Client: The target is ureidoglycolate hydrolase from Rhodobacterales, and the site mixes acidic side chains with nonpolar patches and exposed backbone. How does one 66-residue minibinder satisfy all three?

Target sequence: MRAVQARPITAAAFAPFGDVVEVGTVAPVSINAGLCDRFSDLASFDIEGGKLGLSLFQAELRALPYTCDLLERHPLGSQCFVPMSAARFLVIVAPDENGRPGPPQAFVATNTQAINIARNTWHGVLAPIEGSGLFAVIDRIGDGTNLEEHWLEEPTLITL

Starting binder: LSELDRRLALEYLAEQRALRRSPEFQALRAASPSEAEGYSGHVYAPEMREMDRALNQRHIRRRAAQ

In silico complex, binder last:
């Protein structure tokens, strides 16, 4: 059985897989008479056909060590997860190796971070470990197959 | 990673896989759409969801008791 230690998510480490949305990653623009800083354009949404929609995901909390035996990807669009309350959640991703996932990597994110998973990127399902489990999700709404699954014969255990 | 933590995680995985192969779960899945076209995941009937939720909650409680 493989074990992977999750590390705090950073934009640099996550860059091959998508975007980390948080304050301080770009220079802000001061608006609203100086009472608001805008950190613009922190995620690149990418879809084929359909439209971008906003949904709510109410997810059950998971125990640590987390057993990861499924990776999925969405060939028609990116998928952005925005925590709506206090949260810690796992972000599990893998590189593509000829149409199959390579070795998984694991990150932990907090409620001050939203995560945009790039189009067609291998990732684990939403796995909050603390908080309400409530997330806003921005992804593609439309017709056509948009789910590809890969079940790991040997599961990966995720630890902090 | 402790030996106990590893054992409990593997037991949970085995229970979850056994549930998903069970005749009851398979019958519910066959009576439901296996996937709503265009969604980013499989659509589960409420009964299937409750079965998986019950296993997950039991696993959380067993871990907390350690």
């Amino acid at each position: 059985m493989r074990a992977v230690q999750a590390r705090p998510i950073t934009a640099a480490a996550f860059a091959p897989f998508g975007d980390v949305v948080e304050v301080g990653t770009v220079a802000p623009v001061s608006i609203n008479a100086g009472l608001c800083d805008r950190f613009s354009d922190l995620a690149s949404f990418d879809i084929e056909g359909g439209k971008l929609g906003l949904s709510l995901f109410q997810a059950e909390l998971r125990a640590l060590p987390y057993t990861c035996d499924l990776l999925e990807r969405h060939p028609l669009g990116s998928q952005c997860f925005v925590p709506m309350s206090a949260a810690r959640f796992l972000v599990i991703v893998a590189p593509d190796e000829n149409g199959r996932p390579g070795p998984p990597q694991a990150f932990v994110a907090t409620n001050t971070q939203a995560i945009n998973i790039a189009r067609n990127t291998w990732h684990g399902v939403l796995a909050p470990i603390e908080g309400s489990g409530l997330f806003a999700v921005i992804d593609r709404i439309g017709d056509g197959t948009n789910l590809e699954e890969h079940w790991l014969e040997e599961p990966t255990l995720i630890t902090l | 990673l402790s030996e106990l933590d590893r054992r409990l995680a593997l037991e949970y995985l085995a229970e979850q896989r056994a549930l998903r192969r069970s005749p009851e779960f398979q019958a519910l899945r066959a009576a439901s759409p296996s996937e709503a076209e265009g969604y980013s995941g499989h659509v589960y009937a409420p009964e299937m969801r409750e079965m998986d939720r019950a296993l997950n909650q039991r696993h959380i409680r067993r871990r907390a008791a350690q």

Consultant: Every structure and binding effect here is computed, not measured. Initially, the binder's first helix lays Ala9 against target Leu157 and Leu13 against target Thr67, Asp69 and Pro155, while its Arg17 pairs with Asp69. A binder loop contributes Ser40 and His42, and the third helix offers Arg49 and Arg53 to target Glu60. Each round makes replacements in the reference, the best binder so far.

Client: Would p.Ala9Leu with p.Arg49Ser be preferred over the starting design?

Consultant: No, the reference is predicted to bind better. The variant cannot be placed reliably, so its contacts are unknown. Leucine may crowd target Leu157, and serine cannot reproduce the salt bridge to target Glu60.

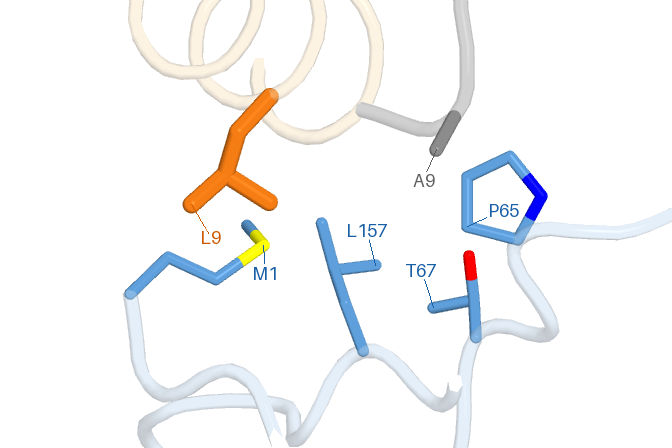
The p.Ala9Leu replacement overlaid on the earlier pose, with the old side chain gray, the new one orange, and target Met1, Pro65, Thr67 and Leu157 blue. The close-ups each come from a single predicted structure, whose polar contacts are dashed; the text follows the consensus of the predictions, so the two can differ.

Client: What about p.Asp5Trp with p.Ser40Gln: good idea or bad?

Consultant: Bad; predicted binding drops sharply. In the reference, first-helix Asp5 rests against target Pro65, while Ser40 touches target His74 and hydrogen-bonds to Gln79. The larger side chains may not fit, but no dependable pose shows this.

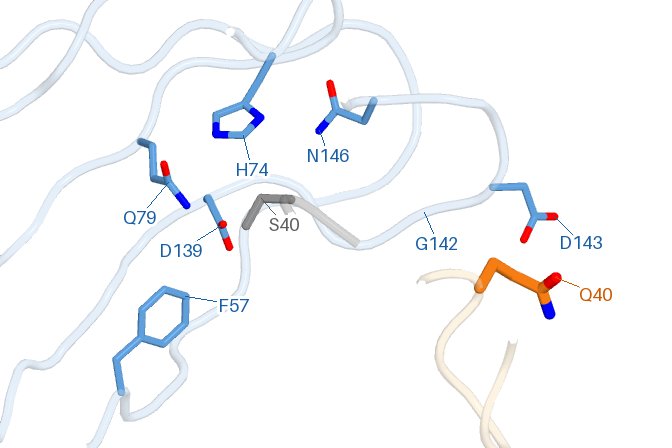
The p.Ser40Gln replacement on the earlier pose, with target Phe57, His74 and Gln79.

Client: Would p.Gly38His with p.Arg49Asn be worth keeping?

Consultant: No, modelled binding declines steeply, and the placement is uncertain. Loop residue Gly38 skims target Gly142, Gly144 and Asn146, perhaps leaving no room for a ring. Asparagine also removes a positive charge facing target Glu60.

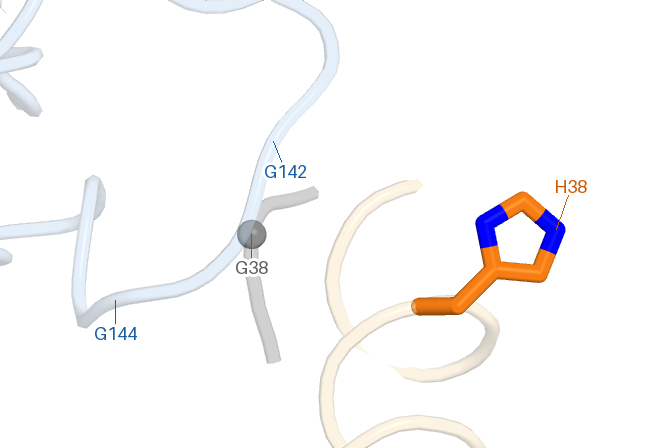
The p.Gly38His replacement on the earlier pose, beside target Gly142 and Gly144.

Client: With p.Asp5Ala and p.Glu35Ser, would the binder hold on more firmly?

Consultant: Yes, more firmly by prediction, so this becomes the reference. Ala5 only grazes target Pro65, and loop position 35 gives up a faint contact with target Leu147. Binder Leu1 gains target Thr159 as binder Ala9 loses Leu157. These exchanges don't clearly explain the gain.

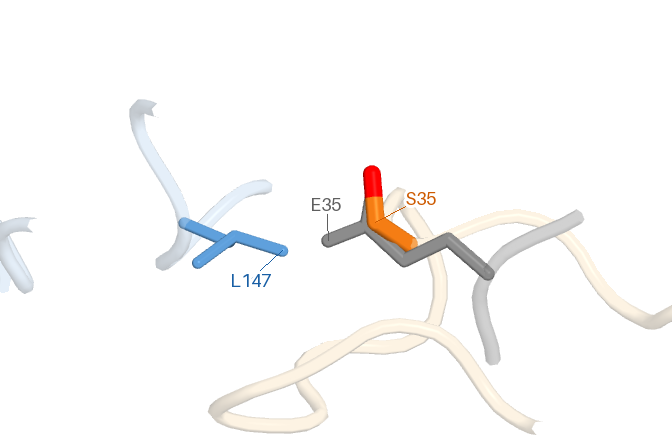
The p.Glu35Ser replacement beside target Leu147.

Client: Would p.Ala5Asp with p.Arg29Lys be preferred over that reference?

Consultant: No, the reference is expected to bind better. Asp5 regains target Pro65, but second-helix Lys29 lacks arginine's light contact with target Glu149. Binder Arg49 also loses its salt bridge to Glu60, a possible indirect cost.

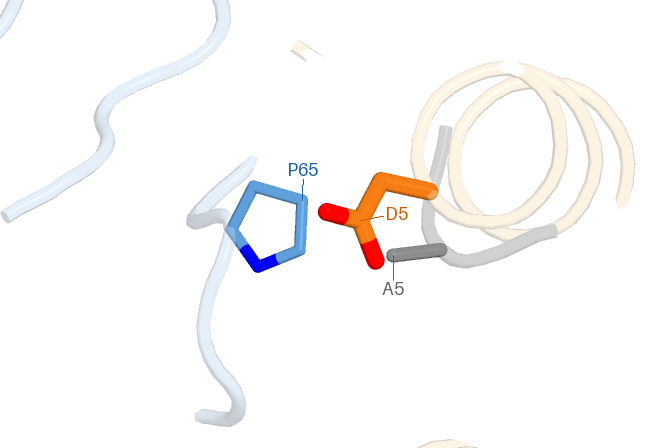
The p.Ala5Asp replacement beside target Pro65.

Client: And p.Ala5Asp with p.Asp52Leu: good idea or bad?

Consultant: Good; computed affinity rises, and both carry forward. Binder Asp5 and Ala9 recover target Pro65 and Leu157, and binder Ala36 reaches Leu147, though binder Arg20 loses a salt bridge to Asp69. Third-helix position 52 makes no lasting contact either way. Since Asp5 also featured in the previous round, Leu52 may be what helps, perhaps by stabilizing the helix or removing negative charge near an acidic target.

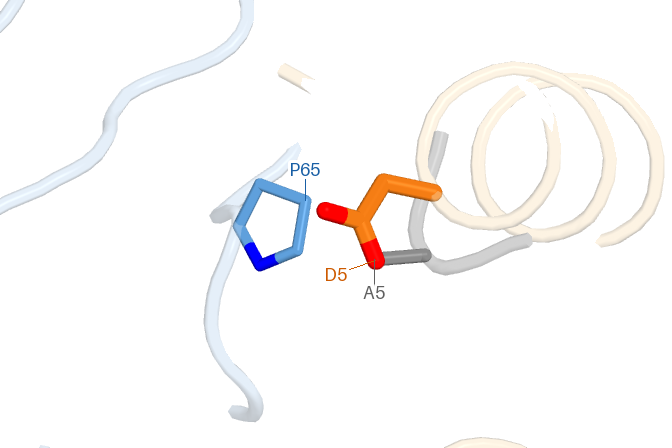
Target Pro65 with the p.Ala5Asp replacement.

Client: If p.Ser40Ala and p.His42Arg were adopted, would they be worth keeping?

Consultant: No, predicted binding declines. Arg42 stays against target Leu147 and turns the hydrogen bond with Glu149 into a salt bridge. Ala40, lacking a hydroxyl, loses target Gln79 and His74. That loss may outweigh the new charge pair, though neither replacement appears alone.

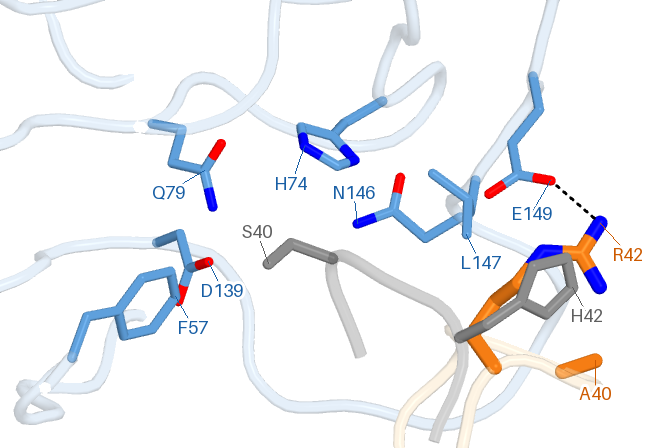
The p.His42Arg and p.Ser40Ala replacements with target His74, Gln79, Leu147 and Glu149.

Client: Would p.Arg17Glu with p.Ser40Ala give a firmer hold?

Consultant: No, the modelled hold is weaker. Arg17 pairs with target Asp69 and donates hydrogen bonds to the backbone of Leu152 and Glu153. Glutamate can do neither and may be repelled. Ala40 again forfeits the bond to target Gln79, so both could contribute.

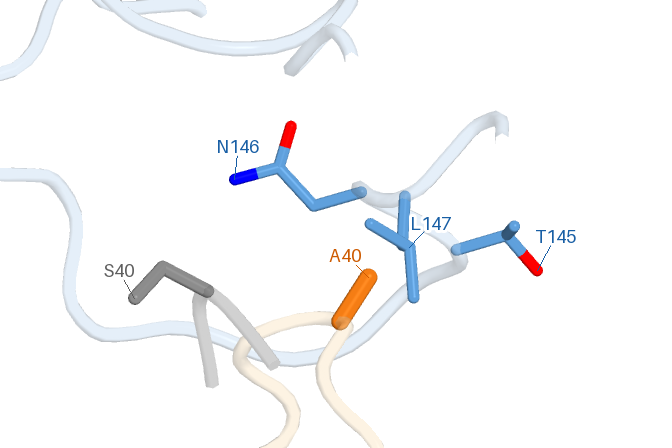
The p.Ser40Ala replacement near target Thr145, Asn146 and Leu147, with the old binder overlaid on the new pose.

Client: Would p.Gln26Arg with p.Ser35Glu be preferred?

Consultant: No; predicted binding is about equal, and the reference stays. Second-helix position 26 has no stable contact before or after. Glu35 merely brushes target Thr145, and binder Glu37 comes near the like-charged target Asp143 without evident net cost.

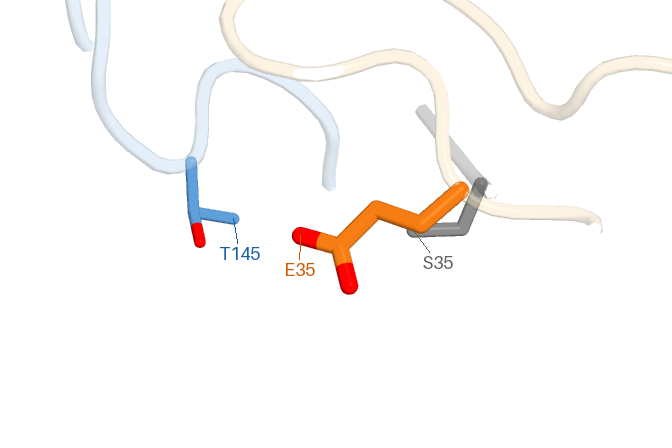
The p.Ser35Glu replacement beside target Thr145.

Client: How about p.Leu1Tyr with p.Leu13Met: good idea or bad?

Consultant: Good; predicted affinity rises, making this the reference. At the binder's tip, Leu1 lies against target Pro65 and Leu157, whereas Tyr1 covers Met1, Ala3 and Leu157 and hydrogen-bonds to Met1's backbone. Met13 keeps target Asp69 and Pro155, trading Thr67 for Glu154. Binder Ala9, Leu10 and Tyr12 gain packing too. The broad ring and flexible methionine plausibly seat the first helix better, but their contributions can't be separated.

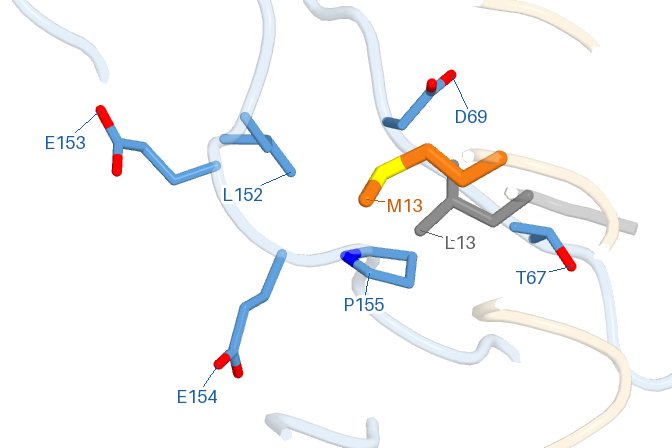
The p.Leu13Met replacement among target Thr67, Asp69, Glu154 and Pro155.

Client: Would p.Ala45Thr with p.Asn56Gln be worth adopting?

Consultant: No, computed binding falls a long way, with no trustworthy pose. Third-helix Asn56 hydrogen-bonds to the backbone of target Leu61, and glutamine's extra carbon could spoil that geometry. Ala45 has no steady partner, though branched threonine might disturb its loop.

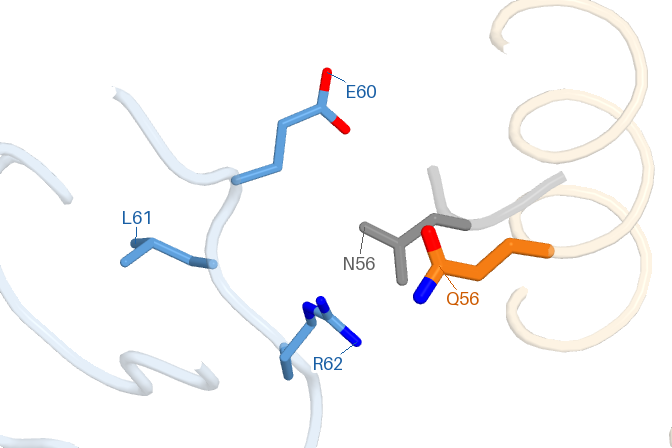
The p.Asn56Gln replacement with target Glu60, Leu61 and Arg62.

Client: Would the binder grip more firmly with p.Leu10Phe and p.Met13Ala?

Consultant: No, far less firmly in the model. Phe10 keeps target Pro155 and adds Met1, but little Ala13 loses Asp69 and Glu154. Binder Tyr1 and Ala9 both lose target Met1. Alanine may leave a gap while phenylalanine displaces its neighbours.

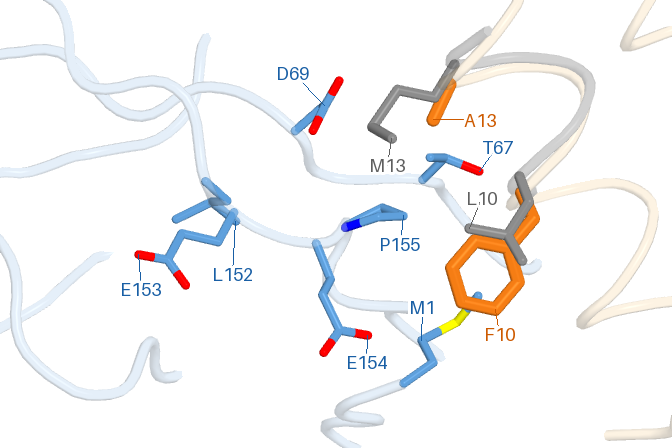
The p.Met13Ala and p.Leu10Phe replacements with target Met1, Asp69, Glu154 and Pro155.

Client: Would p.Tyr12Glu with p.His42Phe beat the reference?

Consultant: No; neither is predicted to bind noticeably better, so the reference stands. Glu12 swaps packing against target Thr67 for a hydrogen bond. Phe42 loses the bond to target Glu149 and scarcely reaches Leu147. Either both positions are tolerant or the effects cancel.

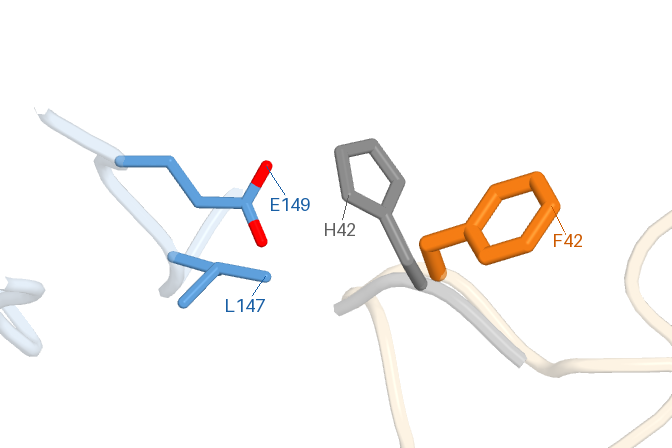
The p.His42Phe replacement with target Leu147 and Glu149.

Client: Is p.Tyr1Trp with p.Arg63Met a good idea or a bad one?

Consultant: Bad; expected binding drops. Trp1 lies on target Leu157 and Thr159, abandoning Ala3 and Met1, backbone bond included. Third-helix Met63 keeps target Ala63 but loses Pro65. Tyrosine's shape and hydroxyl may matter more than aromatic bulk.

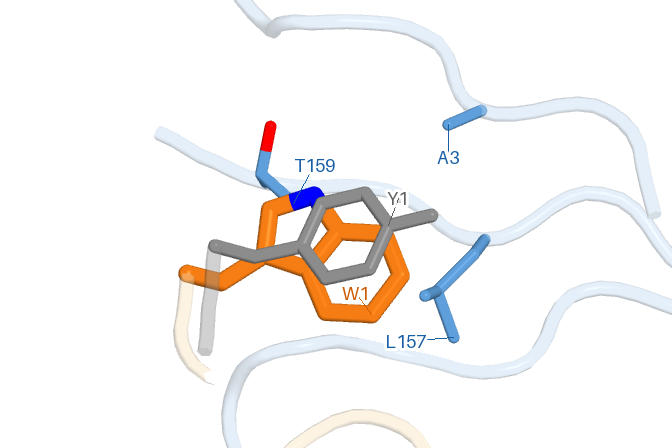
The p.Tyr1Trp replacement near target Ala3, Leu157 and Thr159, with the old binder overlaid on the new pose.

Client: Would p.Asp5Ala with p.Met13Gln be worth keeping?

Consultant: No, predicted binding declines greatly. Gln13 hydrogen-bonds to target Asp69 but loses Glu154, Ala5 loosens from target Pro65, and binder Tyr1 leaves Met1 and Ala3. Ala5 belongs to an earlier improvement, so suspicion falls on glutamine, whose amide is costly to take out of water.

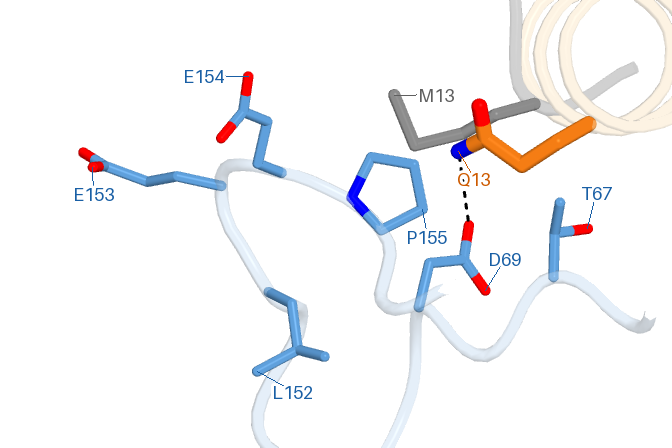
The p.Met13Gln replacement among target Thr67, Asp69, Glu154 and Pro155.

Client: With p.Met13Lys and p.Gly41Trp, would the hold be firmer?

Consultant: No, it is predicted to be much weaker. Lys13 forms a salt bridge with target Asp69 and bonds to Thr67's backbone. In the loop, Trp41 meets target Phe57, where glycine only grazes Leu147. However, the binder shifts, and its Tyr1 loses Met1 and Ala3. Burying a charge or accommodating the ring may cost more than the new contacts repay.

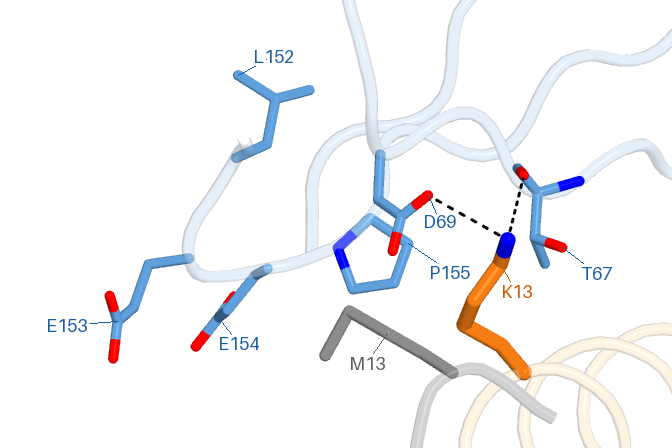
The p.Met13Lys replacement among target Thr67, Asp69, Glu154 and Pro155.

Client: Which design comes out best overall?

Consultant: The one carrying p.Leu1Tyr, p.Leu13Met, p.Glu35Ser and p.Asp52Leu. It is predicted to bind far better than the start, with a confidently modelled interface.

Final binder: YSELDRRLALEYMAEQRALRRSPEFQALRAASPSSAEGYSGHVYAPEMREMLRALNQRHIRRRAAQ

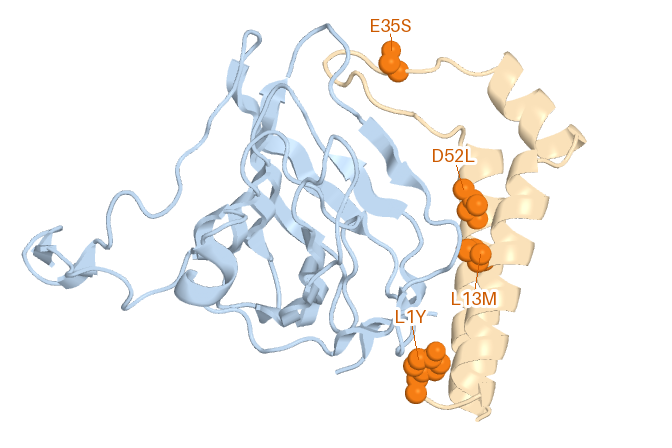
The final complex, with the target pale blue, the binder pale orange, and side chains differing from the start as orange spheres.

Client: So what does this target want from a binder?

Consultant: The predictions favor a closely packed first helix flanked by polar anchors, though paired replacements make each preference an inference. They favor tyrosine at binder position 1, reaching target Met1 and Ala3; a small residue at 9; and a flexible nonpolar one such as methionine at 13, beside target Pro155.

They also favor keeping binder Arg17 opposite target Asp69, and binder Arg49 and Arg53 opposite Glu60. Compact binder residues suit the target's backbone: in the final model, Gly38 bonds to Gly142, Ser40 to Gly144, and Asn56 to Leu61. Leucine at 52 may help indirectly, while 12, 26, 35 and 42 look more permissive.

They disfavor removing those arginines, enlarging the loop's small residues, dropping Ser40's hydroxyl, and making position 13 tiny, polar or charged. An added hydrogen bond or salt bridge does not ensure better predicted binding when existing contacts are lost alongside it.